Student: How does a nanobody grip loops that mix positive charges, an acidic side chain and greasy patches? The target is the type I-E CRISPR-associated protein Cas5/CasD from Chloroflexota.

Target sequence: MPTLLLQCVAPLQSWDTQSRFGVRATGREPSKSGVVGLLCAALGRPRTEPVDDLATLRMGVRVDKEGQILRDWHTAGKGGYLKASGSVERKNLITSTRYYLSDAAFLVGLESDDLPLLKQLHAALSNPHWMLFLGRKACPPSLPPYLADGLKEESGLLNVLAAYPWLGRNQKQYDSLIQVRVVLEDDAGSQVFHDHPISFEKGNRQFAPRRASTTFIEKPPFHQVPGTSEVPGTLSKEEN

Starting nanobody: EVQLVESGGGLVQAGGSLRLSCVASGITLGNGAMAWYRQPPGNERDWVATILLDKTFYADSVKGRFTVSRDNAKNTLYLQMNSLEPEDTATYYCWDDDSRIWGQGTLVTVSS

Backbone model:
């Protein structure tokens, strides 16, 4: 069964989802609703259009860099101020926690036998209709989600994810790596995420449960960057 | 009504500086994620900078020249733009992740 690969690499990403009881999940890897939303943006599909064709894609995530969780305690509701008369007005405030990941990298696989759909998505990622972001508009990708060699017509979502080169570039980080975490959609899986997209329509956003399983695989091959340098002397500089 | 209103744009010569402001009304800003975007004439809207908690993030094209900050007492997001170049010419927009709204934009023109 064919698989389309894309990457989620950025200094900041946000993949938190609302649980069944109103508590947001930590979002340590891309959510299906977030990835489907990214695909809709690439296609130029408005939020009023159905997403059931995209929701049927079987998703897997290879975690190349876990990153760091950042918590933002958010208050939502009507604003209130002291009146000039000296009276104090308070309004109902709703508090919630939002989660962001710093310095994470993910390889995402979308498996389907609908090769025409996967080709359409691959083309859309190469020339997106709308700007792409990793969960929220404050979180733009640092590398394009598009992978030129991302359309794999061979079978096995896990096999395709295992074979693709590691997304990181730092040799020291790679040398210390033993395994990478992979989260696969799996009807028999013990993990439940509340991120299967039903509707993105404004005022009617709906999500269903999705089952997944986690496995660990041997670290993927290291990507050798073709270089023209004859002499080592260029240092990469990490900047925020 | 919930609004973000940008101001501080204008015409400036290359090498100059401007400070943009984005004032929120109808909501109270917190430590949540906010961003600056820009749309050059005839081009797509591009990310410039993000602030979340005490952390700041910048597009490679503006690192070292631009600084994003906020003042929650004034309910305002700022973008300090130094060493401006003609390619910085754009309409600048602020974005708030929590309310999911854009501002109306402020035009910055950098002449050579």

Tutor: It must match charge and shape together. All structures and binding effects here come from computation, with no experiments behind them.

Student: Numbering sequentially along each chain, take N31G+R100E. Binder Asn31 grazes target Asp72, and Arg100 in CDR3 lies near target Arg47 and Arg136.

Tutor: This mutant ranks better and becomes the parent sequence. Glu100 forms salt bridges with target Arg98 and Arg136, and in a shifted pose the binder's Ala33 backbone hydrogen-bonds to target Tyr100. Turning repulsion into attraction probably helps, though Gly31 may contribute.

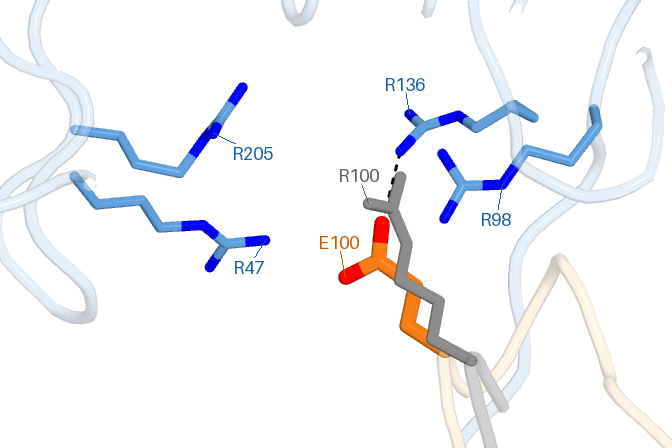
R100E near target Arg47, Arg98, Arg136 and Arg205, with the old side chain gray, the new orange and target residues blue. Here and below, any dashes link polar atoms that lie close in one sampled model; the text counts only contacts that most of the models share.

Student: And F57H+D97E? Phe57 in CDR2 rests on target Pro11 and Leu12. Asp97 in CDR3 hydrogen-bonds to the target's Tyr100 and Ala138 backbone.

Tutor: Predicted affinity falls sharply, and no reliable pose emerges. Glutamate may be too long for those bonds, but His57 could also matter.

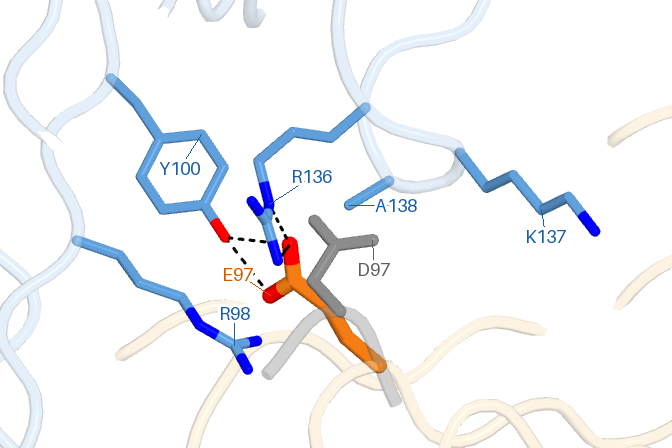
D97E with target Tyr100, Arg136 and Ala138.

Student: What about G31I+D97W? Gly31 skims target Asp72, Thr75 and Arg98, while Asp97 also presses against target Arg136.

Tutor: It ranks far worse, with no dependable placement. Tryptophan plausibly crowds a snug polar site, though Ile31 adds bulk too.

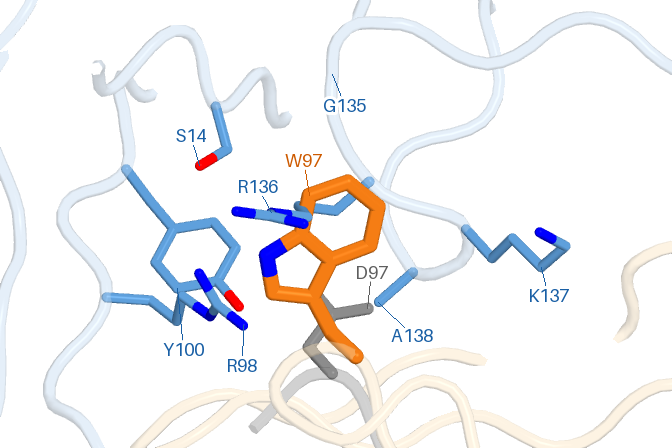
D97W overlaid on the earlier pose, with target Tyr100, Arg136, Lys137 and Ala138.

Student: L52I+D97N changes that same aspartate and CDR2's Leu52, which contacts target Leu12, Leu70 and Tyr100. What happens?

Tutor: Predicted affinity falls steeply. Asn97 keeps the aspartate's contacts, but Ile52 loses target Leu70, and the pose shifts, breaking two backbone hydrogen bonds. The missing charge, the altered branching or both may be responsible.

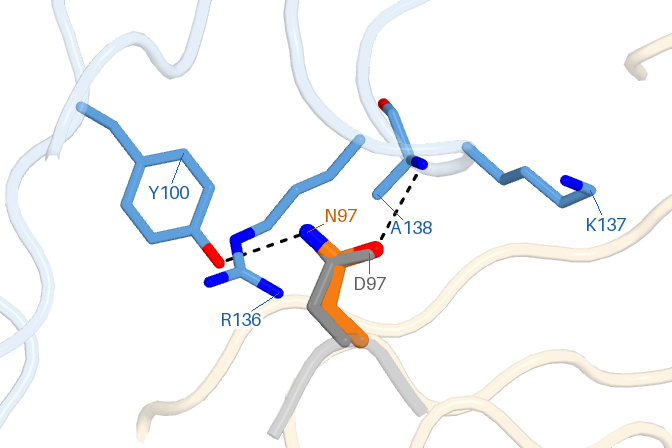
D97N with target Tyr100, Arg136, Lys137 and Ala138.

Student: How about G30L+F57Y? In CDR1, Gly30's backbone hydrogen-bonds to target Thr75; Phe57 covers target Pro11 and Leu12.

Tutor: The mutant ranks worse. Tyr57 retains both contacts, while Leu30 finds no lasting partner as the binder moves, so suspicion falls on position 30.

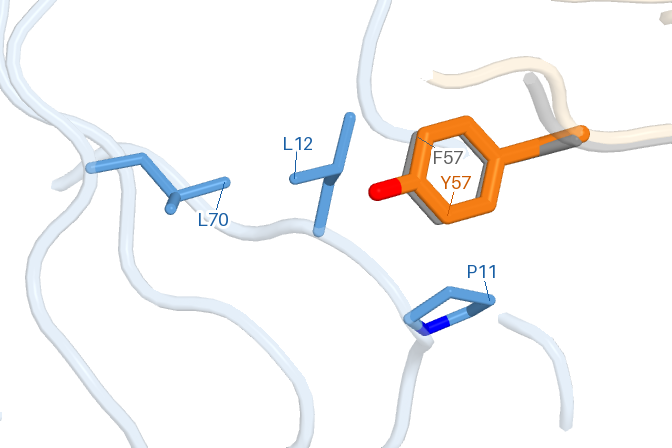
F57Y with target Pro11, Leu12 and Leu70.

Student: And T50Y+L53Q, in CDR2? Thr50 hydrogen-bonds to the target's Ala138 backbone, and Leu53 leans on target Asp72.

Tutor: It ranks far worse and cannot be placed with confidence. Tyrosine may not fit where threonine's short hydroxyl reaches the backbone, although Gln53's effect is inseparable.

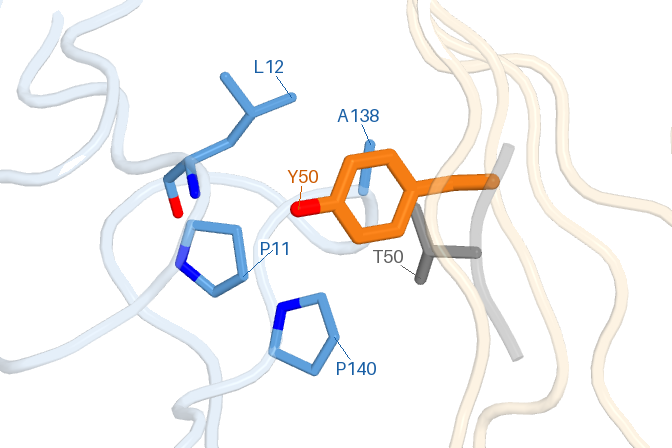
T50Y with target Pro11, Leu12, Ala138 and Pro140.

Student: What of L52W+D98Y? Leu52 occupies its hydrophobic patch, and binder Asp98 forms a salt bridge with target Arg98.

Tutor: A large fall in predicted affinity follows. Trp52 keeps leucine's partners; Tyr98 contacts target His74, Ala76, Ser96 and Arg98 without the salt bridge. The pose shifts, perhaps to accommodate the rings.

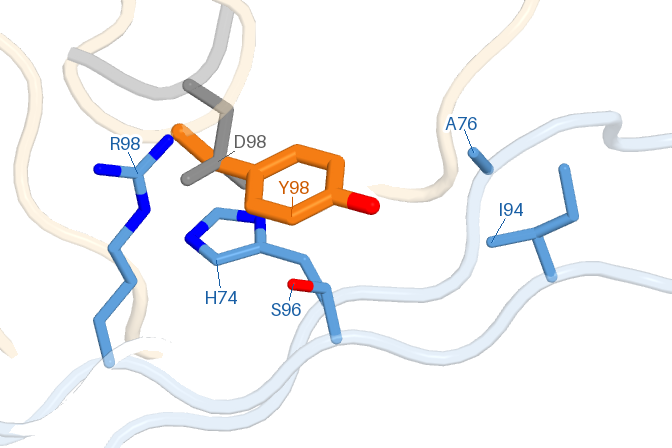
D98Y with target His74, Ala76, Ser96 and Arg98.

Student: And T28W+G30S? Binder Thr28 has no steady partner, while Gly30 has its bond to target Thr75.

Tutor: This ranks worse. Trp28 stays unengaged, Ser30 trades that bond for contact with target His74, and binder Ala33 loses its hydrogen bond. Glycine may permit a loop shape that serine disfavors.

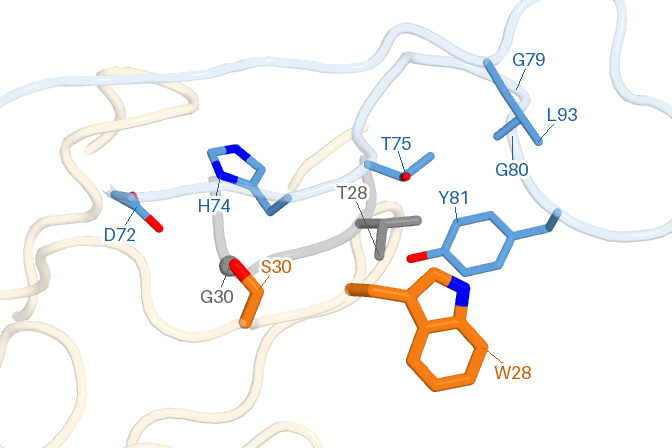
T28W+G30S with target Asp72, His74 and Thr75.

Student: G30F+G32S replaces that glycine and binder Gly32, which brushes target Tyr100. How does it fare?

Tutor: It ranks far worse. Phe30 only grazes target His74, Ser32 holds no contact, and binder Ala33 again loses its bond. A disturbed CDR1 is a plausible cause.

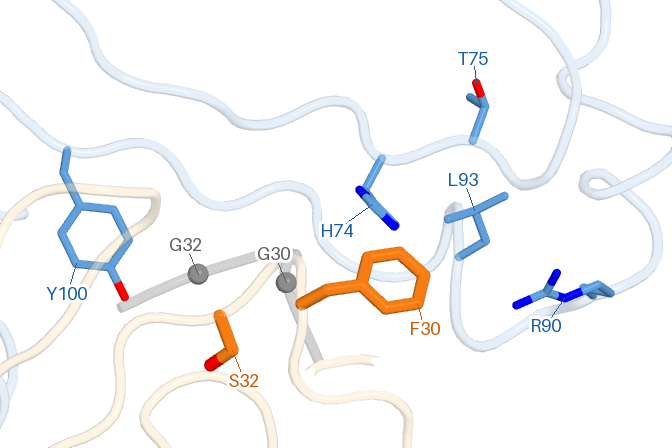
G30F+G32S with target His74, Thr75 and Tyr100.

Student: What about F57Y+D98N? Phe57 meets target Pro11 and Leu12, and Asp98 pairs with target Arg98.

Tutor: Predicted affinity rises, and both mutations enter the parent sequence. Tyr57 touches target Pro11. Asn98 loses the salt bridge, keeps its backbone bond to target Arg98 and contacts target Ser96. That bridge appears dispensable, but the contacts do not clearly explain the gain.

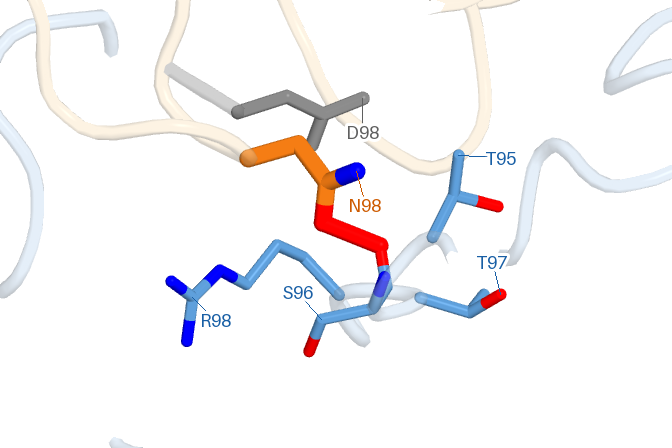
D98N with target Thr95, Ser96, Thr97 and Arg98.

Student: And L29N+Y57R? Binder Leu29 lacks a stable contact, and Tyr57 sits against target Pro11.

Tutor: The mutant ranks worse. Yet Asn29's backbone hydrogen-bonds to target His74, and Arg57 to the target's Pro140 backbone. The pose moves, and these bonds may not repay the cost of stripping water from polar groups.

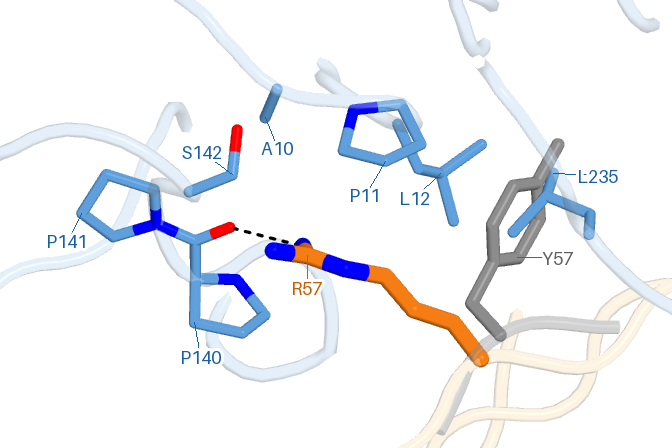
Y57R with target Pro11, Leu12 and Pro140.

Student: How about G32A+L53F? Gly32 lightly touches target Asp72, Arg98 and Tyr100; Leu53 contacts target Asp72.

Tutor: It ranks better and becomes the parent sequence. Ala32 nestles against target Arg98 and Tyr100, and Phe53 spans target Leu70, Arg71 and Asp72. Binder Gly31 gains hydrogen bonds to target Thr97, though binder Arg70 loses a salt bridge to target Asp72. Fuller packing from either mutation probably helps.

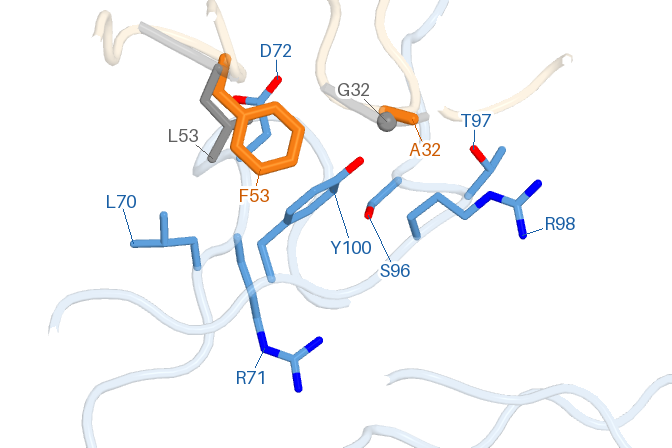
G32A+L53F, with the old binder overlaid on the new pose, near target Leu70, Arg71, Asp72, Arg98 and Tyr100.

Student: And A33V+D97G? Both old residues hydrogen-bond to target Tyr100, and Asp97 now also bonds to the backbone of target Lys137 and Ala138.

Tutor: Predicted affinity falls greatly, leaving no trustworthy pose. Glycine cannot supply aspartate's side-chain bonds, and valine may crowd the target's tyrosine.

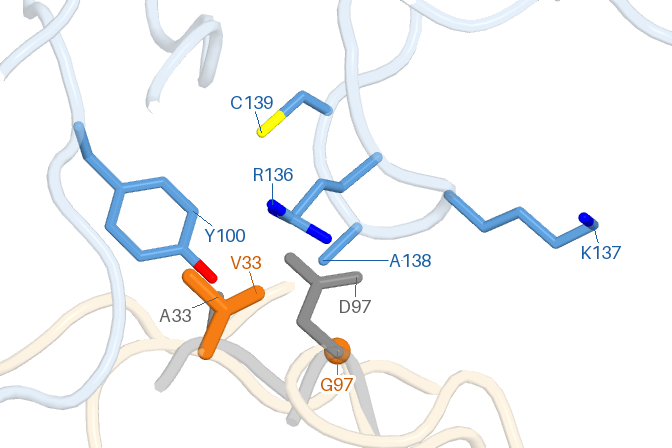
A33V+D97G overlaid on the earlier pose, with target Tyr100, Lys137 and Ala138.

Student: What about L52N+N98F? Leu52 touches target Leu12, Leu70 and Tyr100; Asn98 now hydrogen-bonds to target Thr97.

Tutor: This ranks far worse. Asn52 loses target Leu70, and Phe98 lies against target His74, Ala76, Ser96 and Arg98. The pose shifts, and the bonds to target Thr97 disappear. Polarity in a greasy patch, bulk at position 98 or both could explain it.

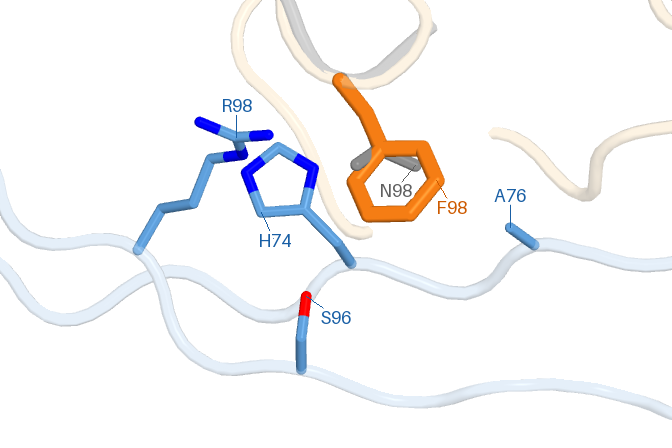
N98F, with the old binder overlaid on the new pose, near target His74, Ala76, Ser96 and Arg98.

Student: Which design is best overall?

Tutor: The one carrying N31G+G32A+L53F+F57Y+D98N+R100E. It ranks far better than the start, with a confidently predicted interface.

Its sequence: EVQLVESGGGLVQAGGSLRLSCVASGITLGGAAMAWYRQPPGNERDWVATILFDKTYYADSVKGRFTVSRDNAKNTLYLQMNSLEPEDTATYYCWDDNSEIWGQGTLVTVSS

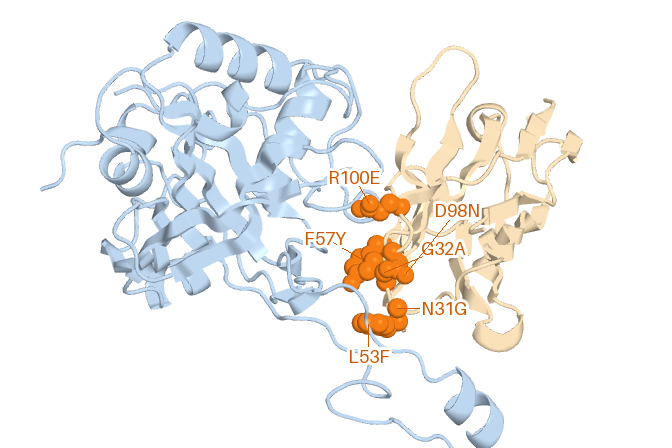
The whole final complex, with the target pale blue, the binder pale orange and side chains that differ from the start as orange spheres.

Student: So what does this target want from a binder?

Tutor: The predictions favor acidic CDR3 residues at particular places: Asp97 bonding to the target's Tyr100 and its Lys137 and Ala138 backbone, and Glu100 pairing with target Arg136 and Arg205. Neutral Asn98 suits target Thr97. In CDR2, they favor compact, polar Thr50, hydrophobic Leu52, and aromatic Phe53 and Tyr57 across the target's Leu70, Leu12 and Pro11. CDR1 does best with small residues, Gly30, Gly31, Ala32 and Ala33, which probably let its backbone approach closely.

They disfavor mutants that replace binder Asp97, Leu52 or Gly30, or put rings at positions 50 or 98, even when new contacts appear. Because the mutations come in pairs, each single-position preference remains an inference.